# Variants of a nanobody directed at bacterial holo-[acyl-carrier-protein] synthase

The target was bacterial holo-[acyl-carrier-protein] synthase.

Target sequence: MIHGIGTDIVQIERVQRSLDRHGARFAARILAASERDGFAASRDPARFLAKRFAAKEAFGKALGTGVAIPATLHAVAVDHDERGKPLYCYGTALAGFLAERGLSAHLSLTDEVDYVVAFALIEKR

Starting nanobody, numbered sequentially along the chain: QLQLVESGGGLVQAGGSMRLSCAASRNVDLYLMGWHRQAPGKQRELVAKIYLSFTYYADSVKGRFTISRDNTKNTVYLQMNSLKVEDTAVYYCAADSRRSNREYWGQGTQVTVSS

Computed backbone of the complex, before any changes:
Amino acid sequence: MIHGIGTDIVQIERVQRSLDRHGARFAARILAASERDGFAASRDPARFLAKRFAAKEAFGKALGTGVAIPATLHAVAVDHDERGKPLYCYGTALAGFLAERGLSAHLSLTDEVDYVVAFALIEKR
Amino acid sequence: QLQLVESGGGLVQAGGSMRLSCAASRNVDLYLMGWHRQAPGKQRELVAKIYLSFTYYADSVKGRFTISRDNTKNTVYLQMNSLKVEDTAVYYCAADSRRSNREYWGQGTQVTVSS
């Protein structure tokens, strides 16, 4: 059963301008701890951050809470499987929240030169 | 045009320490800065990167090397501790301007670790 869906689109240049203006503080507001090494390794930090931000916004929309407790920017993280497929990971509180409600989330990400789009689908058992 | 000049290389005994410097000809605060190395007969490999305050290290140097920057001097450093013979290489400083998507490279500095 589908609990909800969410989409988000992010302009990469807007993220780049925010990084240029606000520096590390801006990135730290968006990145979960597990995402910091990937960000530092990236050749395109603005695109990396745009993907993370879009995915987390899409998740909040799919859940129905928006990006707010329990689904904060730091509680939701993006990881990848062995084939490079993006997937959601969660802090302990959010993982518990989802498990209590029988919710599981799916992520699809795509990008072009200027934009990133994220799609989240949350299903209920 | 951005110029990068490495310094601080030389000969050091295994287990020793050395600090490399990369002086930039202009402000690089918003550049993705990094150190790469190339051992004889091998491909150039990434050693460490720094963007703003975020750092990344190759697995082979984690815990032994520290990248840092002094924006007032337009300089990036690589502190190398617990050096091993396999760290012997020419070390290159690199800068990547995210806005122009241009890469800049220094001429390199030789690091030789003797046993």

Nothing was measured at the bench, and all structures and effects on binding were computed predictions.

1. The first trial changed L to T at position 52, in CDR2 of the starting template, and predicted binding was reduced. The leucine had rested against target G23 and A24, where a loop meets a helix, and with threonine no reliable complex emerged. The shorter, more polar side chain probably covered these small residues less well.

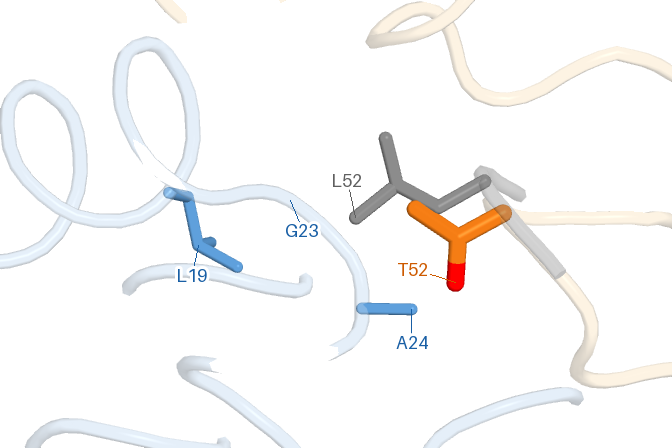
L to T at position 52, with the old side chain in gray, the new one in orange and target L19, G23 and A24 in blue. Only one of the repeated predictions is pictured each time, with dashes for its possible hydrogen bonds; the text counts only contacts that most of the models share.

2. Mutating E to Q at position 103, in CDR3, was predicted to boost binding greatly. The glutamate had formed a salt bridge with target R43, whereas the glutamine had no lasting partner. Binder L32 gained contact with target P45, and binder R98 lost its hydrogen bond to the R43 backbone and settled near target I12 and R47. These shifts did not clearly explain why giving up a salt bridge helped. The variant became the template.

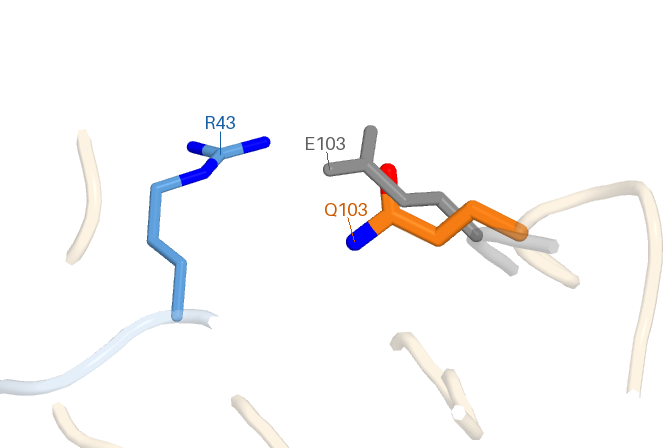
E to Q at position 103, beside target R43.

3. Three mutations were combined: L to I at position 30, L to Y at position 32 and T to R at position 55. The predicted effect was strongly negative. In the template, binder L30 and L32 lay against target D20 and P45, respectively, and T55 grazed target A40. The variant could not be placed with confidence. The bulkier tyrosine or arginine may have crowded the interface, but no single mutation could be blamed.

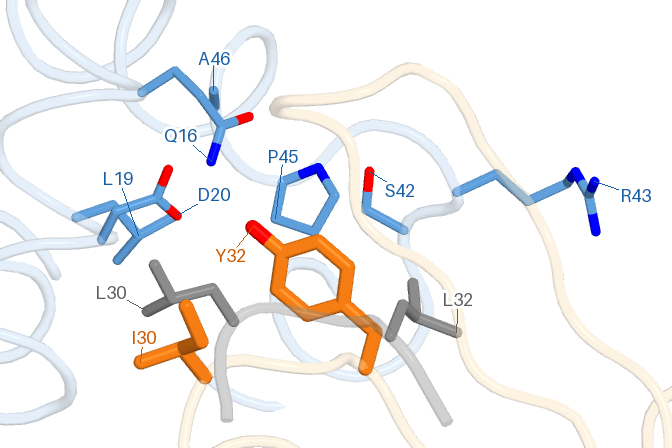
L to Y at position 32 and L to I at position 30, with target residues including D20, R43 and P45.

4. With S to D at position 100, predicted binding was essentially unchanged. Neither side chain held a stable contact with the target, which may explain why the added charge was tolerated. The template kept its serine.

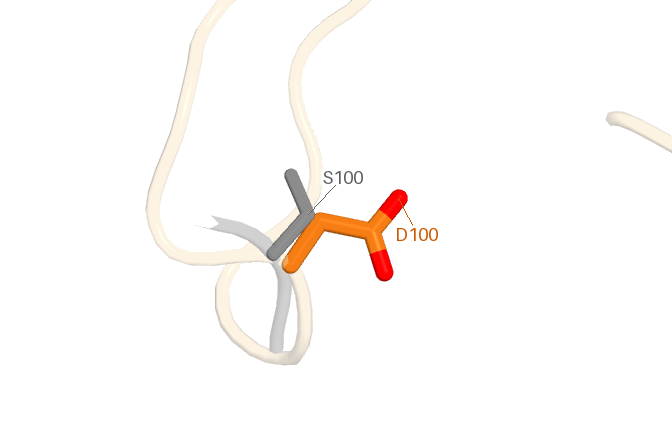
S to D at position 100, with no target residue near enough to draw.

5. The mutation F to Q at position 54 was predicted to diminish binding sharply. This CDR2 ring had sat in a hydrophobic patch formed by target A24, A27, L31, F39 and A40. Glutamine gave no dependable binding mode, presumably because a flexible amide is a poor substitute for a broad nonpolar surface.

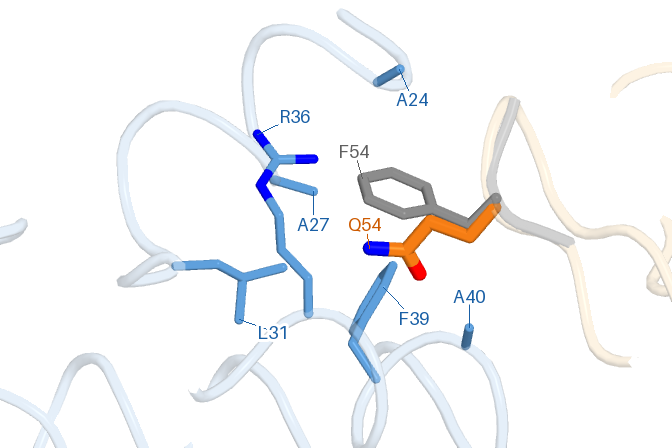
F to Q at position 54, overlaid on the template's pose among target A24, A27, L31, R36, F39 and A40.

6. For S to D at position 97, the predicted effect was large and negative. Neither residue engaged the target steadily, but the neighbouring binder R98 left target I12 and R47 and regained its hydrogen bond to the R43 backbone. An indirect effect through CDR3 was plausible, although the contacts did not establish it.

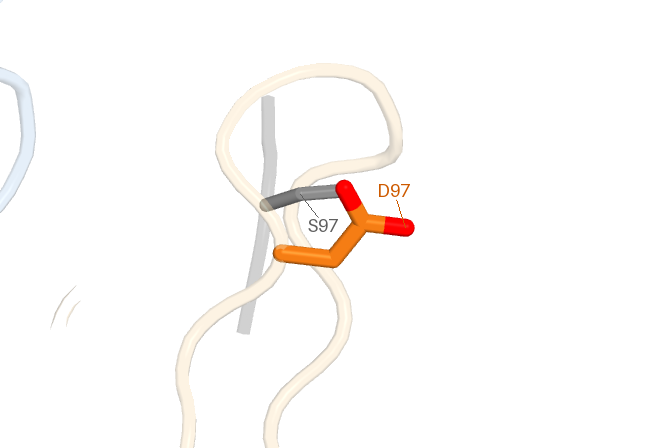
S to D at position 97, with no target residue in drawing range.

7. This trial joined Y to I at position 51, Y to I at position 56 and R to K at position 99, and predicted binding was greatly reduced. Binder Y51 had hydrogen-bonded to target Q16 and leaned on F39 and P45. Binder Y56 had covered target A40 and A41, while R99 had formed salt bridges with target E13 and D20. No convincing complex remained, and the loss of the rings could not be separated from the change in the basic side chain.

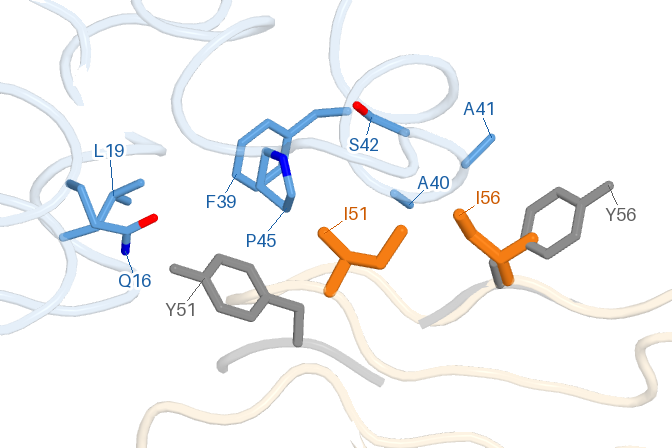
Y to I at positions 51 and 56, overlaid on the template's pose near target Q16, F39, A40, A41 and P45.

8. Together, L to S at position 32, S to D at position 97 and R to S at position 98 were predicted to boost binding. Binder R98 had lain near the like-charged target R47, whereas S98 hydrogen-bonded to target Q16 and touched D44. Binder S32 only brushed target A40 and S42, D97 had no steady partner, and R99 lost its salt bridge to target E13. Relief of charge repulsion may have contributed, but the trial isolated no mutation. All three entered the template, including the aspartate that had been unfavourable alone.

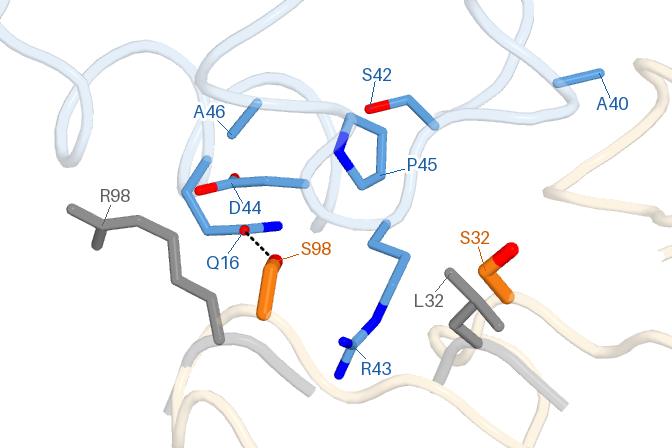
R to S at position 98 and L to S at position 32, with target residues including Q16, A40, S42, D44 and P45.

9. Changing S to W at position 53 had a strongly negative predicted effect. The serine had only skimmed target A24, and the tryptophan variant found no well-defined placement. Between binder L52 and F54, both close against the target, there was probably too little room for an indole ring.

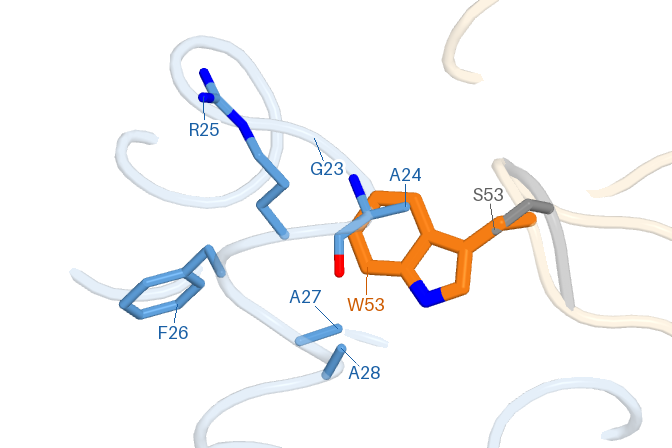
S to W at position 53, overlaid on the template's pose beside target G23 through A28.

10. After S to V at position 98, predicted binding was improved. Valine gave up the serine's contacts with target Q16 and D44 and nestled against P45. Binder Y51 now hydrogen-bonded to Q16, and R99 recovered its salt bridge with target E13. A small nonpolar side chain appeared to suit the proline ring while leaving Q16 free for the tyrosine. The valine was carried forward.

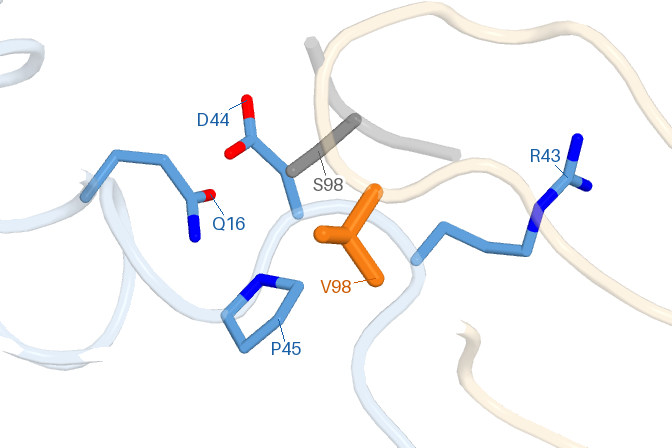
S to V at position 98, with target Q16, R43, D44 and P45.

11. The mutation Y to A at position 51 was predicted to diminish binding severely. The complex became uncertain, probably because a methyl group could neither hydrogen-bond to target Q16 nor fill the space beside F39 and P45.

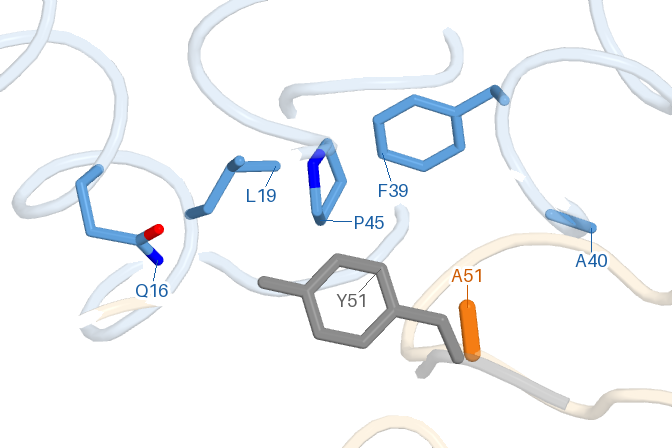
Y to A at position 51, overlaid on the template's pose near target Q16, F39 and P45.

12. With Y to E at position 51, predicted binding was again greatly reduced, and no reliable arrangement was found. Glutamate could in principle accept a hydrogen bond from target Q16, but its charge was probably ill suited to the nonpolar F39 and P45 that the ring had covered.

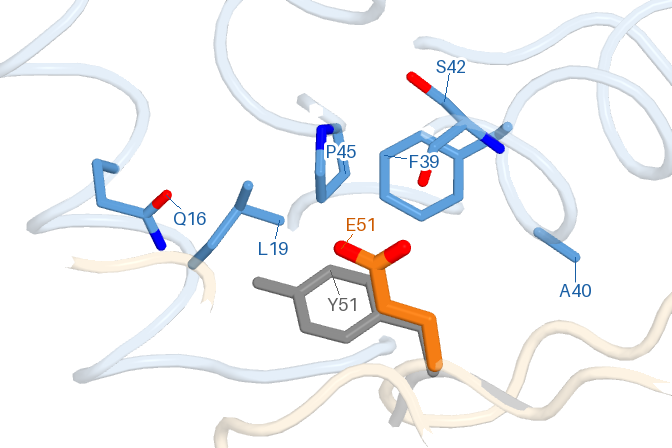
Y to E at position 51, overlaid on the template's pose near target Q16, F39, S42 and P45.

13. The predicted effect of V to L at position 98 was negative. Both side chains met target P45, so the contacts did not explain the difference. The compact, β-branched valine may simply have fitted the loop better, and it was retained.

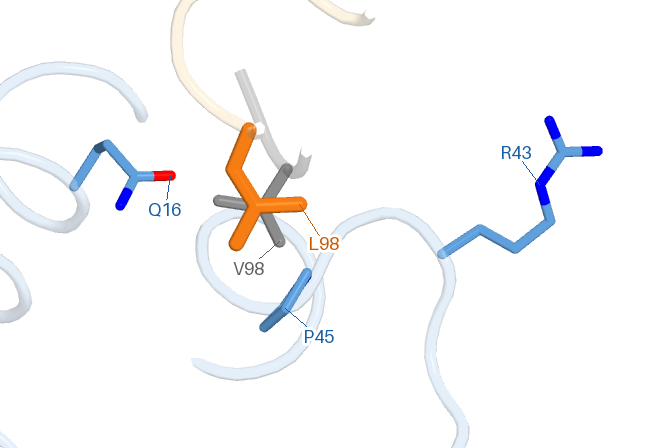
V to L at position 98, with target Q16, R43 and P45.

14. Mutating F to D at position 54 was predicted to diminish binding greatly. In this template the ring spanned target A24, A27, A28, L31, R36, F39 and A40, and the aspartate variant could not be positioned with any certainty. As with glutamine, a polar group seemed a poor match for this mostly hydrophobic patch.

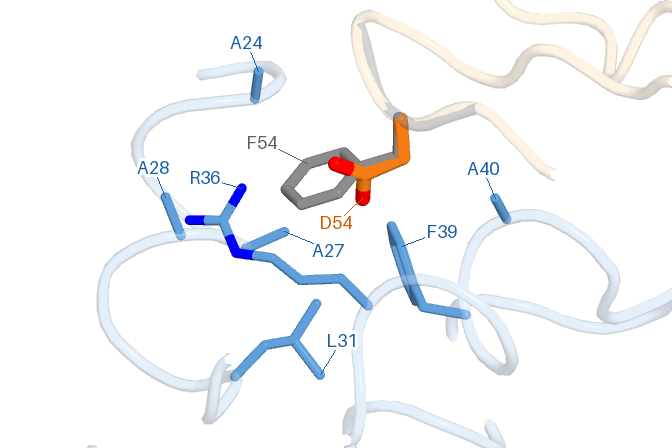
F to D at position 54, overlaid on the template's pose among target A24, A27, A28, L31, R36, F39 and A40.

15. For R to S at position 99, the predicted effect was strongly negative. The arginine had paired with target E13 and D20 and lain along Q16, all on one face of a helix. Serine, short and neutral, presumably could not span these acidic residues, and no trustworthy complex resulted.

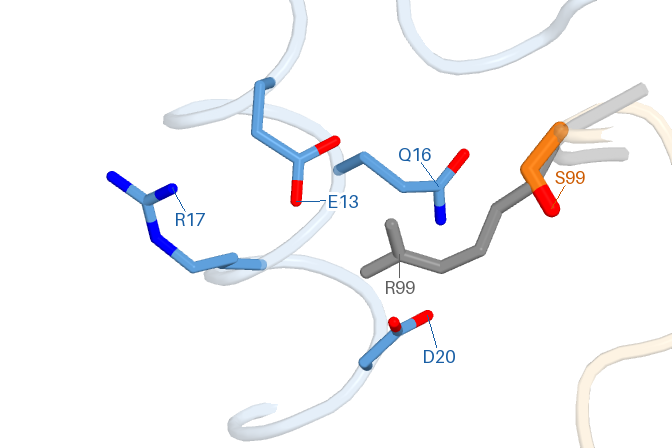
R to S at position 99, overlaid on the template's pose beside target E13, Q16, R17 and D20.

16. The change of Y to N at position 56 left predicted binding much reduced. The tyrosine had covered target D37, A40 and A41. With asparagine the nanobody shifted, and the new residue touched target L87 and hydrogen-bonded to the Y88 backbone. Binder Y51 lost its bond to target Q16, and framework K62 its salt bridge to target D37, suggesting that the ring had helped to hold the orientation.

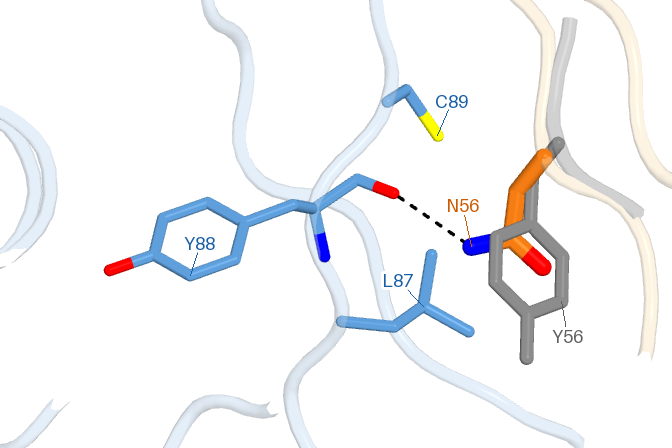
Y to N at position 56, with the template overlaid on the new pose near target L87, Y88 and C89.

17. With Y to K at position 51, predicted binding was about unchanged. The nanobody, however, adopted a different pose. In place of the tyrosine's contacts with target Q16, F39 and P45, the lysine lay against target S34, hydrogen-bonded to its backbone and formed a salt bridge with D37. The result therefore did not show that lysine could fill the tyrosine's site, and the template was kept.

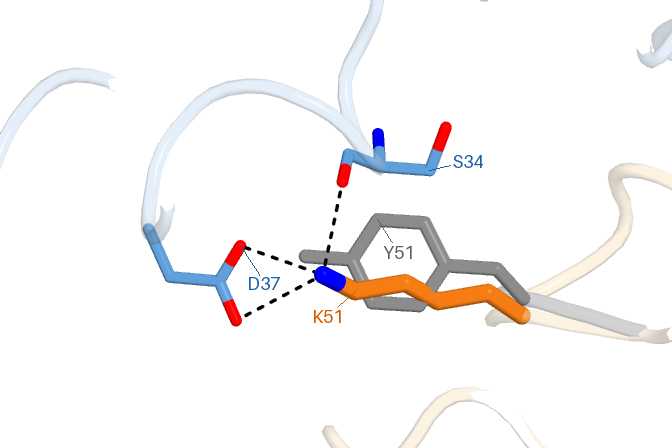
Y to K at position 51, with the template overlaid on the new pose near target S34 and D37.

The best design overall came from trial 10, and its predicted binding was greatly improved over the start. It carried L to S at position 32, S to D at position 97, R to V at position 98 and E to Q at position 103, and its interface was modelled with confidence.

Final sequence: QLQLVESGGGLVQAGGSMRLSCAASRNVDLYSMGWHRQAPGKQRELVAKIYLSFTYYADSVKGRFTISRDNTKNTVYLQMNSLKVEDTAVYYCAADDVRSNRQYWGQGTQVTVSS

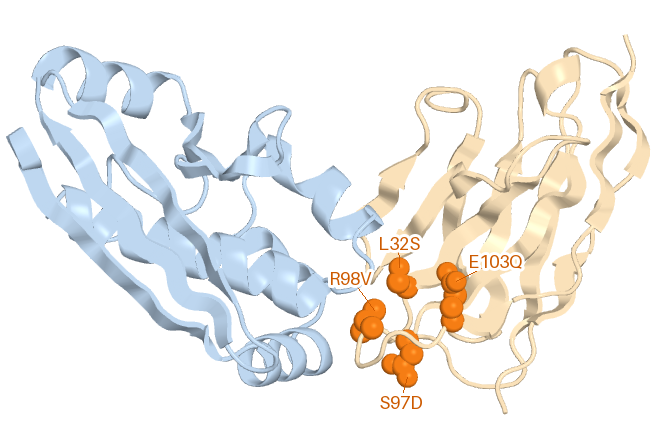
The whole final complex, with the target in pale blue, the binder in pale orange and the side chains that differ from the start as orange spheres.

Against this target, the predictions favoured a binder with an aromatic, nonpolar CDR2. F54 filled the hydrophobic patch around target A27, L31 and F39, L52 covered target G23 and A24, and Y56 lay over target A40 and A41. In this pose, Y51 supplied both a ring for target F39 and P45 and a hydroxyl for Q16. In CDR3, the predictions favoured arginine at position 99 facing target E13 and D20, a compact valine at 98 against target P45, and glutamine over glutamate at 103. Binder D96 and K62 added salt bridges to target R43 and D37, respectively, although neither was tested by mutation. The changes predicted to be worth avoiding were polar residues at 52 or 54, a bulky one at 53, alanine or glutamate at 51, and short side chains at 56 or 99. Aspartate at 97 depended on context, faring poorly alone and being accepted when positions 32 and 98 changed with it.